Editing a nanobody against a Viridibacillus DeoR-type protein

The starting design is a nanobody that rests all three CDR loops against an HTH DeoR-type domain-containing protein from Viridibacillus. Every structure and outcome here is computed, and none has been measured.

Target: MSKVKHVRIQMIEELLKTNKKVFVKELSEYLRVSPETIRRDLDELAQMKLVNRFHGGATMYKKVEKEPVFEQKLQSNSIAKKRIAKEAATRIENGDIIAVDVGSTTVHLASYISGKDITIVTNSIVAADAFSQALERQQFTGKIILLGGYTNPTQRSVHGALTLNLIDNFQFNKSFISCGGLLEQGIYDFDLDETLVSSKMIRNAQQAILLVDGSKVNISSLVKFGDVIDIHEIISDVVYPSKWNRYKYIWTKVQV

Starting design: DVQLVESGGGLVQAGGSLRLSCAASGFPISEYNMYWGRQAPGKGREWVSGINGKGTNAAYASSVKGRFTISRDNAKNTLYLQMNNLKPEDTALYYCAKRVDAWGKTSNYLGNFYWGQGTQVTVSS

Folding the sequences together gives this model.
Amino acid sequence: MSKVKHVRIQMIEELLKTNKKVFVKELSEYLRVSPETIRRDLDELAQMKLVNRFHGGATMYKKVEKEPVFEQKLQSNSIAKKRIAKEAATRIENGDIIAVDVGSTTVHLASYISGKDITIVTNSIVAADAFSQALERQQFTGKIILLGGYTNPTQRSVHGALTLNLIDNFQFNKSFISCGGLLEQGIYDFDLDETLVSSKMIRNAQQAILLVDGSKVNISSLVKFGDVIDIHEIISDVVYPSKWNRYKYIWTKVQV
Amino acid sequence: DVQLVESGGGLVQAGGSLRLSCAASGFPISEYNMYWGRQAPGKGREWVSGINGKGTNAAYASSVKGRFTISRDNAKNTLYLQMNNLKPEDTALYYCAKRVDAWGKTSNYLGNFYWGQGTQVTVSS
Repeated sequence: MSKVKHVRIQMIEELLKTNKKVFVKELSEYLRVSPETIRRDLDELAQMKLVNRFHGGATMYKKVEKEPVFEQKLQSNSIAKKRIAKEAATRIENGDIIAVDVGSTTVHLASYISGKDITIVTNSIVAADAFSQALERQQFTGKIILLGGYTNPTQRSVHGALTLNLIDNFQFNKSFISCGGLLEQGIYDFDLDETLVSSKMIRNAQQAILLVDGSKVNISSLVKFGDVIDIHEIISDVVYPSKWNRYKYIWTKVQV
Repeated sequence: DVQLVESGGGLVQAGGSLRLSCAASGFPISEYNMYWGRQAPGKGREWVSGINGKGTNAAYASSVKGRFTISRDNAKNTLYLQMNNLKPEDTALYYCAKRVDAWGKTSNYLGNFYWGQGTQVTVSS
């Protein structure tokens, strides 16, 4: 990229950040270059996922900047999340020691779990409560371990050095993991502290199982915490994107 | 002790075929997704293919799709790679691999994977 083009691109990005929207005609006049040059620049920025193109201009690329509070996540796509969790629960076998990540999909495992002598380890306060109620009504037998540490009230979860140290004492048969976004290049979430816990649940499990609804597919987030090679199975309500060749062998689409 | 032993490599003319085997010991492969990777001279390791535990689904790098077939025999604890229509650019040391977890924390680690010693495949013009 030439210095002239580099400066022009920076100016376009700054104007877009300030105005949220830019137009080819106005940029052409302001920057004193042809409309065709501006269209090419905006098309290039769109390919780099820095802008969203529309007829005659571009808008600021929408990134997910903040994670919704847990209650909002629980209400979103709830039918898909329940169907995913129902399928995922069939992976749980008698005698399993399982890790359950914080998530609005993973919490629904408590509605569908069955079997005997199942140990559940979780950093989710909401999941621990839901599994405790399932245990109380004898939906399954076993025990529940709620990991201690620093709380995240917004997600009703636990994280931090104490949590990470406690997880290292466990060897899981299976872990059930959530994410904030799934891209061809990896598995993403919003918060570094939460993803450190999720990463340990993956590392310490013989089979890490990712539960992802279609709203998370092709969505970026702040922290990459896994790749397809780290995951035994992905369970989703949608099919994997056709160009994601490396996801084919681990993907299970939930039947409706 | 976890061990992965590759075999079946050799010299073959372009357009030819080879079948690689990976004999696993120390763990049941049925519980793991299994992988083939390769390393050409002067290059890093690249992922070639992966297969799920049941053997019902597989995926391939775009450079080998349609020519290579990964398979497994869980009863024999063995992974296979059938390579057809071989090209000079397929020349590499071929490795099988499994993911490292808390259960297999010991020797022969490279990154997050156990890798075998590899078997050489050389494709001549």

Residues are numbered sequentially along each chain, without an antibody scheme. In the binder's CDR1, E31 and Y32 meet target Q206, and N33 hydrogen-bonds to the backbone of target H232. Binder N33, Y35, N57 and A59 surround Y249 on a target helix, while framework W47 leans on target R246. In CDR3, R99 and A102 bond to the target backbone at A205 and R203, W103 lies against target Q171, and F113 against target I229.

Each design is compared with the template, meaning the best design so far.

Problem: Imagine the starting design with N33->L + G50->V + A59->H. How would its predicted affinity compare?

Solution: Predicted affinity is far lower. N33 in CDR1 bonds to the target backbone at H232, which a leucine side chain cannot do, and both CDR2 edits add bulk beside target Y249. Lost bonding or crowding could be responsible, but this design cannot be placed reliably, so its contacts are unknown.

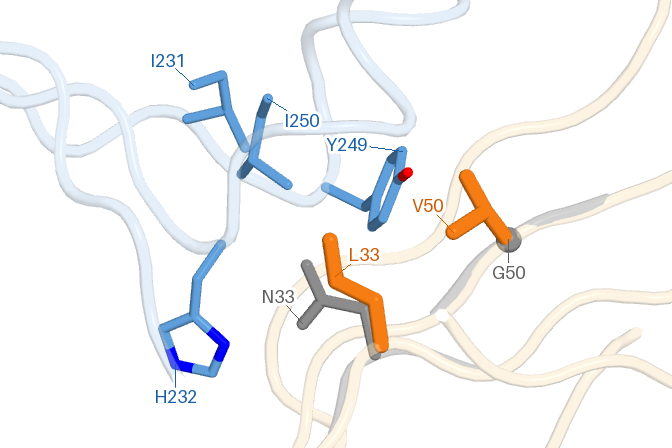
N33->L and G50->V overlaid on the earlier pose near target H232 and Y249, with old side chains gray, new ones orange and target residues blue. Each close-up shows one of several predicted models, with close polar atoms joined by dashes; only those that persist from model to model count as bonds in the text.

Problem: Is Y32->N + R99->G + W103->Y expected to bind more tightly or more loosely?

Solution: Far more loosely, by prediction. In the template, these binder residues cover target Q206, D230 and Q171, respectively. Each replacement is smaller, and glycine cannot make R99's side-chain bond to target A205. No dependable binding geometry emerges, so lost coverage is only a plausible cause.

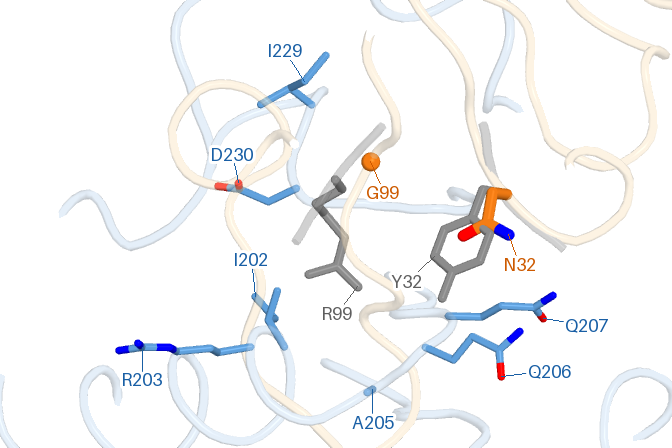
R99->G and Y32->N overlaid on the earlier pose near target A205, Q206 and D230.

Problem: Does K54->R + G104->D + N112->R strengthen predicted binding?

Solution: Yes, predicted binding strengthens, and this becomes the template. In CDR3, N112 only grazes target D230, whereas R112 forms salt bridges with target D227 and D230. A long, positive side chain suits that acidic pair and is the likeliest contributor, though it is not tested alone. R54 in CDR2 approaches the like-charged target R91, and D104 has no lasting partner. Binder N57 gains a bond to the backbone of target W251, while A102 loses its bond to target R203.

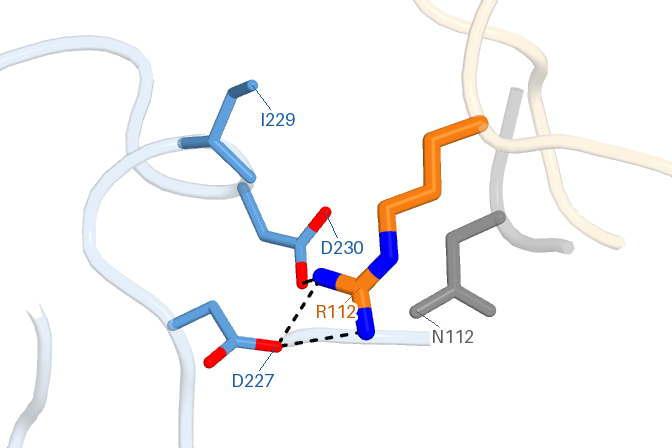
N112->R beside target D227, I229 and D230.

Problem: What is the expected binding outcome of E31->R + G53->S?

Solution: Greatly improved binding is expected, and both edits carry forward. In CDR2, serine supplies a hydroxyl that glycine lacks and hydrogen-bonds to target H232. In CDR1, R31 keeps the backbone bond to target Q207 and rests against target Q206, which now bonds to binder Y32 instead of E31. Either edit, or both, may account for the gain.

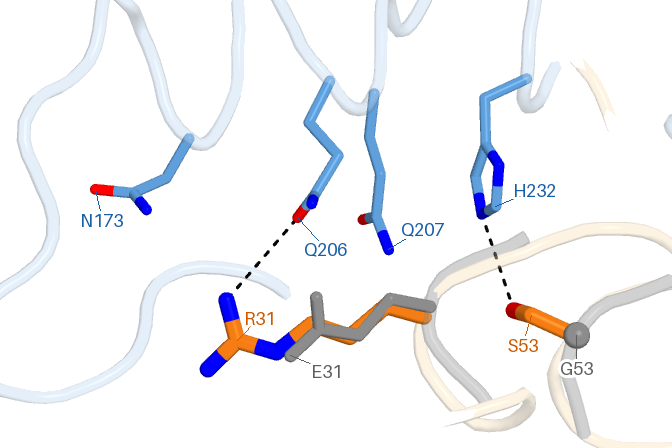
E31->R and G53->S with target Q206, Q207 and H232.

Problem: Suppose a design differs from the template only by D101->P + A102->V + W103->R. How would its computed affinity compare?

Solution: Computed affinity is lower. In CDR3, W103 spreads across target Q171, A205 and Q206, but R103 merely skims target R203 and N204. V102 still meets target R203, and P101 makes only faint contact. Binder R31 and Y32 also lose hold of target Q206, suggesting that the combination, perhaps through proline's rigidity, shifts how the loops sit.

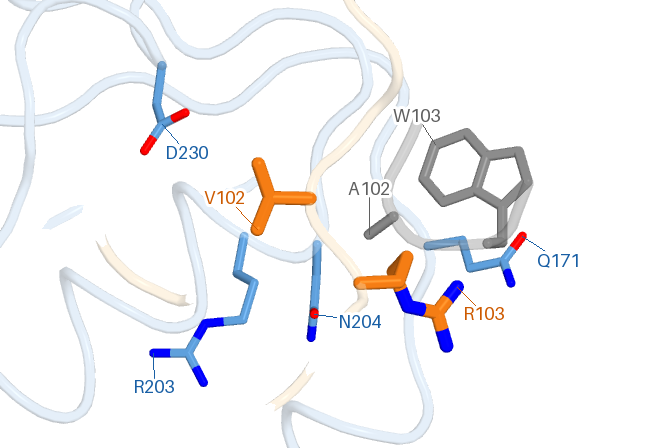
W103->R and A102->V near target Q171, R203 and N204, with the old binder overlaid on the new pose.

Problem: Would N33->Q + N52->H + R99->S tighten or loosen modelled binding?

Solution: Modelled binding loosens greatly. In the template, N33 bonds to the backbone of target H232, N52 sits at the edge of target Y249, and R99 bonds to the backbone of target I229 while pairing with target D230. Glutamine may be too long, histidine too bulky or serine too short, but no trustworthy pose is available to distinguish these possibilities.

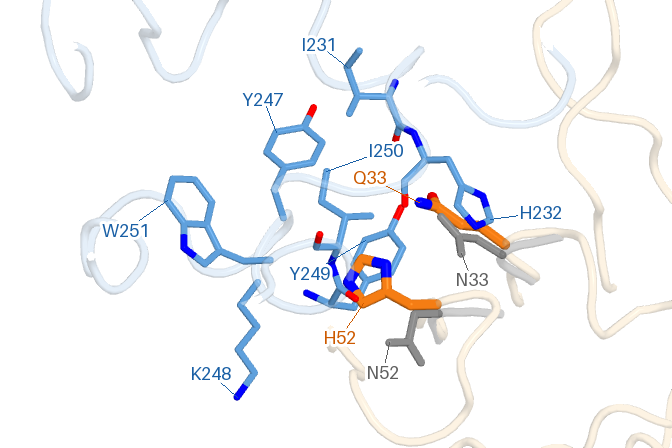
N33->Q and N52->H overlaid on the earlier pose near target H232 and Y249.

Problem: Is S53->D + R99->L predicted to strengthen binding?

Solution: No, predicted binding gets weaker. D53 in CDR2 preserves the hydrogen bond to target H232. In CDR3, nonpolar L99 gives up the salt bridge to target D230 and the bond to target I229, which it now just brushes. Those losses may matter in this template, although the added negative charge at binder position 53 could also contribute.

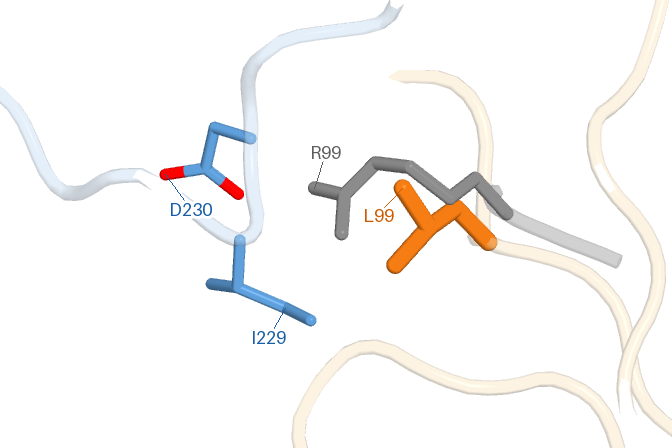
R99->L beside target I229 and D230.

Problem: What should be expected of I29->F + Y35->I + W103->R?

Solution: Improved binding is predicted, making this the template. R103 in CDR3 now hydrogen-bonds to target Q171, unlike the same arginine alongside P101 and V102. In CDR1, F29 makes no stable contact, I35 gives up tyrosine's hydrogen bond to target Y249, and R31 and Y32 release target Q206. The new bond may help, but with so much lost, the contacts do not fully explain the gain.

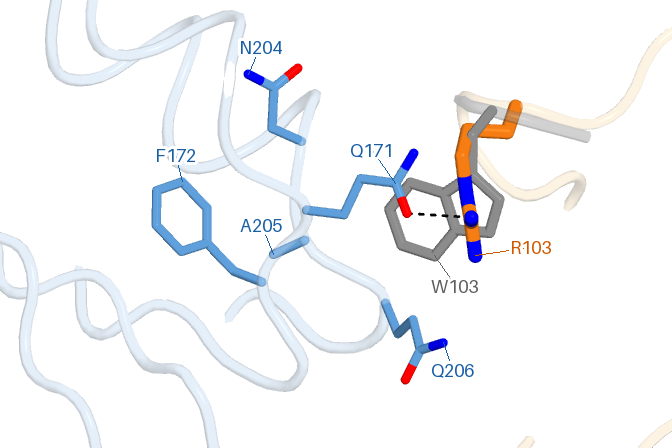
W103->R with target Q171, A205 and Q206.

Problem: Picture the template with I51->K + R103->L + R112->F. Where would its predicted affinity stand?

Solution: Predicted affinity is lower. In CDR3, F112 cannot keep the salt bridges to target D227 and D230, and L103 touches target Q171 without a hydrogen bond. K51 in CDR2, like isoleucine, hardly reaches target Y249. The lost polar contacts probably outweigh gains elsewhere, including a renewed bond from binder S53 to target H232.

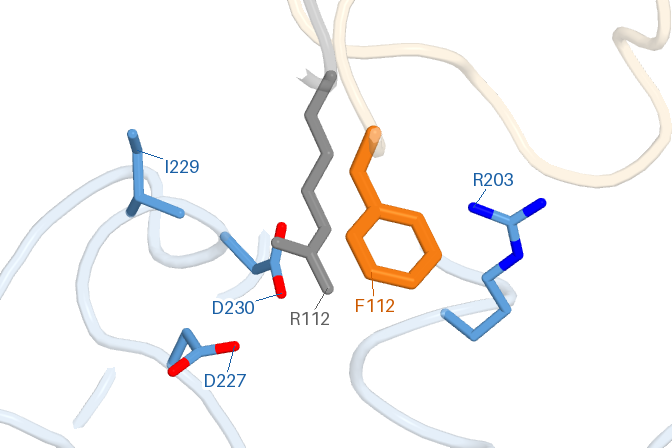
R112->F near target R203, D227 and D230.

Problem: Is I51->W + N52->E + R112->Y modelled to hold the target more tightly or more loosely?

Solution: Much more loosely, as modelled. The CDR2 edits put bulk and negative charge at positions bordering target Y249, while tyrosine removes the CDR3 charge that pairs with target D227 and D230. Any of these could hurt, and the design's placement is too uncertain to say which.

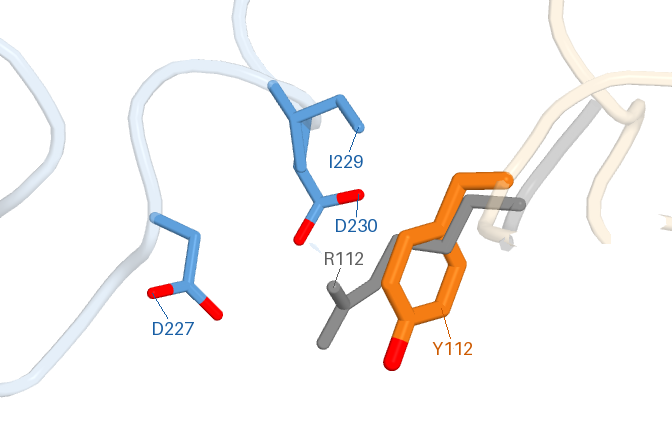
R112->Y overlaid on the earlier pose near target D227, I229 and D230.

Problem: Does V100->K + A102->V + N108->D strengthen computed binding?

Solution: No, computed binding stays about the same, and the template is kept. Of these CDR3 residues, only A102 grazes the target, at R203, and none of the replacements holds a contact. That probably explains the tolerance. Small shifts elsewhere may cancel: binder Y109 gains contact with target I229, while framework K65 loses a bond to target N245.

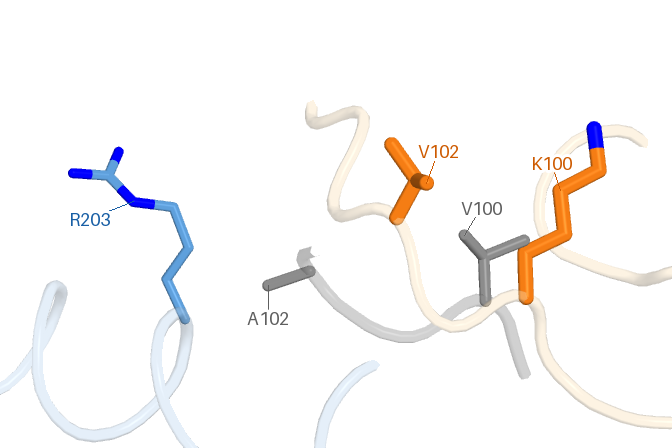
A102->V and V100->K shown with target R203.

Problem: What binding outcome is predicted for R31->S + R99->P + A102->V?

Solution: Roughly unchanged binding is predicted, so the template stays. S31 in CDR1 loses arginine's salt bridge to target E93, but also its proximity to the positive target K174, and keeps the backbone bond to target Q207. In CDR3, P99 drops the contact with target D230, by now no longer a salt bridge. V102 settles against target N204 and A205, and both its backbone and binder Y32 bond to target Q206, possibly offsetting the losses.

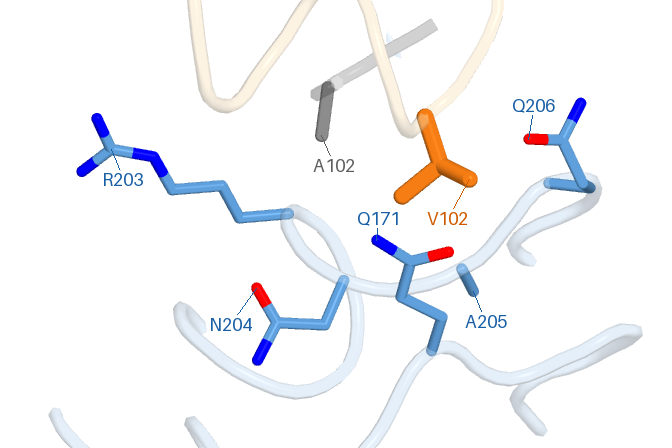
A102->V with target N204, A205 and Q206.

Problem: Imagine adding only N33->V + G50->I + F113->W. How would modelled affinity compare with the template's?

Solution: Modelled affinity is far lower. Valine cannot reproduce the bond from CDR1 to the backbone of target H232. Isoleucine enlarges a CDR2 position beside target Y249, and tryptophan enlarges the CDR3 ring against target I229. Lost bonding and crowding are again reasonable guesses, with no credible pose to check them against.

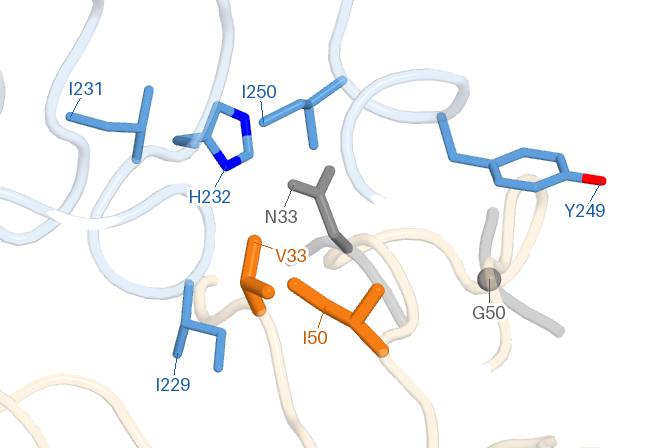
N33->V and G50->I overlaid on the earlier pose near target H232 and Y249.

Problem: Would R31->H + N57->W + R112->Y give tighter or looser predicted binding?

Solution: Predicted binding is far looser. The design removes the arginines that pair CDR1 with target E93 and CDR3 with target D227 and D230. It also puts a large ring in CDR2, where N57 fits against target Y249 and bonds to the backbone of target W251. Its own contacts cannot be established, but disturbing all three loops may be too much.

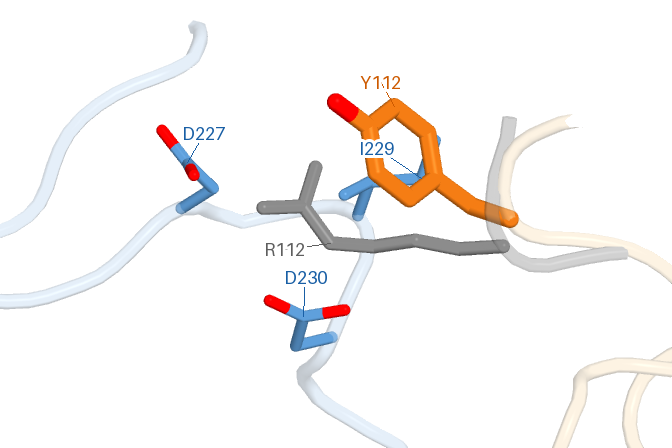
R112->Y superimposed on the earlier pose beside target D227 and D230.

Problem: Is A102->V + N108->D expected to strengthen binding?

Solution: No, expected binding is about the same, and neither edit is kept. V102 loses only alanine's glancing contact with target R203, and binder position 108 has no steady partner before or after. Binder Y109 again reaches target I229 without evident benefit. Both edited CDR3 positions appear peripheral here.

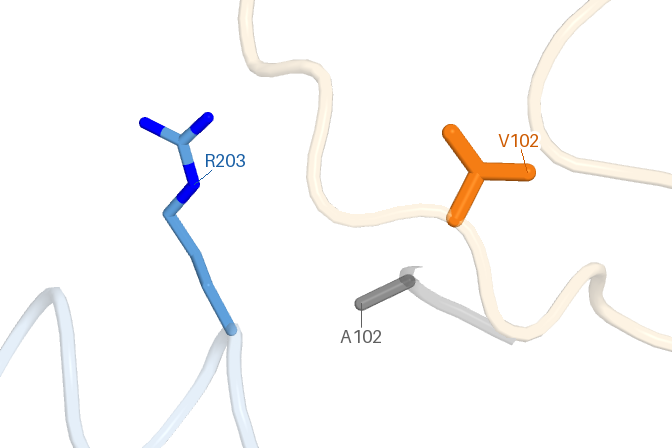
A102->V shown with target R203.

Problem: What is the expected effect of I51->H + A59->V + D101->T?

Solution: Diminished binding is expected. In CDR2, A59 meets target Y249, and the larger V59 also reaches target N245 and K248. H51 and T101 remain marginal, near target Y249 and Q206. Binder K65 loses its bond to target N245, and R112 fits less closely against target D230. Valine may nudge the binder aside, but the same losses accompany a neutral design, so the cause is unclear.

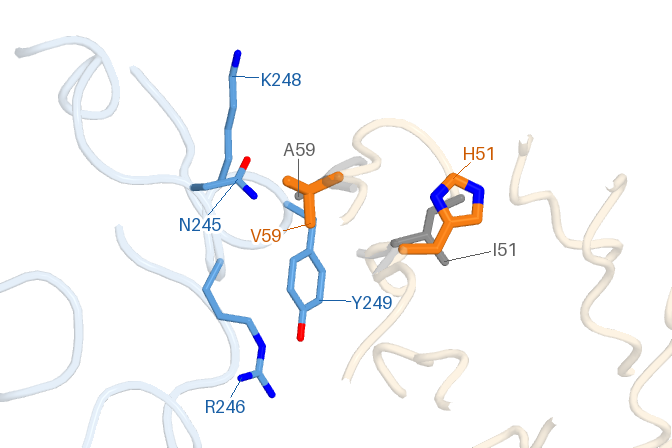
A59->V and I51->H near target N245, K248 and Y249.

The best design overall carries I29->F + E31->R + Y35->I + G53->S + K54->R + W103->R + G104->D + N112->R. Its interface is modelled with confidence, and it is predicted to bind far better than the starting design.

Final design: DVQLVESGGGLVQAGGSLRLSCAASGFPFSRYNMIWGRQAPGKGREWVSGINSRGTNAAYASSVKGRFTISRDNAKNTLYLQMNNLKPEDTALYYCAKRVDARDKTSNYLGRFYWGQGTQVTVSS

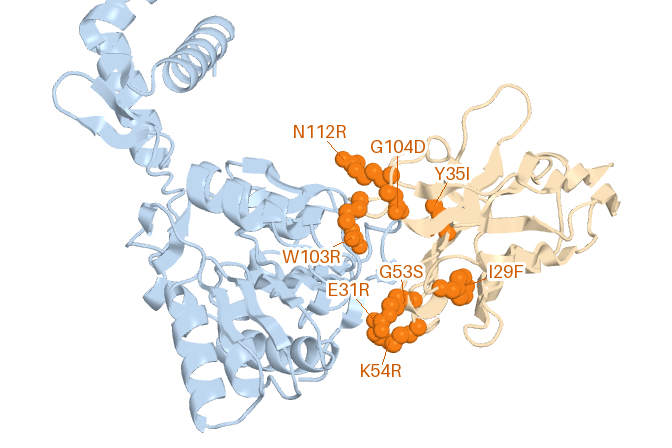
The final complex, with the target pale blue, the binder pale orange and side chains that differ from the start as orange spheres.

The predictions favor arginine at binder position 112, facing target D227 and D230, with F113 alongside against target I229. They also favor compact residues around target Y249: binder N33 and N57, whose amides reach the target backbone at H232 and W251, and small G50 and A59. Every design that replaces one of these fares worse, although edits always come in groups and individual roles remain inferred.

The favored design adds polar contacts from binder R103 to target Q171, R31 to target E93 and R54 to target E233. Binder S53 offers a hydroxyl that reaches target H232 in some poses. Framework W47 rests on target R246, and Y60 and K65 bond to target N245. Binder positions 100, 102 and 108 appear tolerant, while the need for R99 seems to depend on context.

The predictions argue against aromatic replacements for R112, added bulk around target Y249 and exchanging N33 for a longer or nonpolar residue. They favor positive charge at the target's acidic pair and short hydrogen-bonding side chains along its exposed backbone.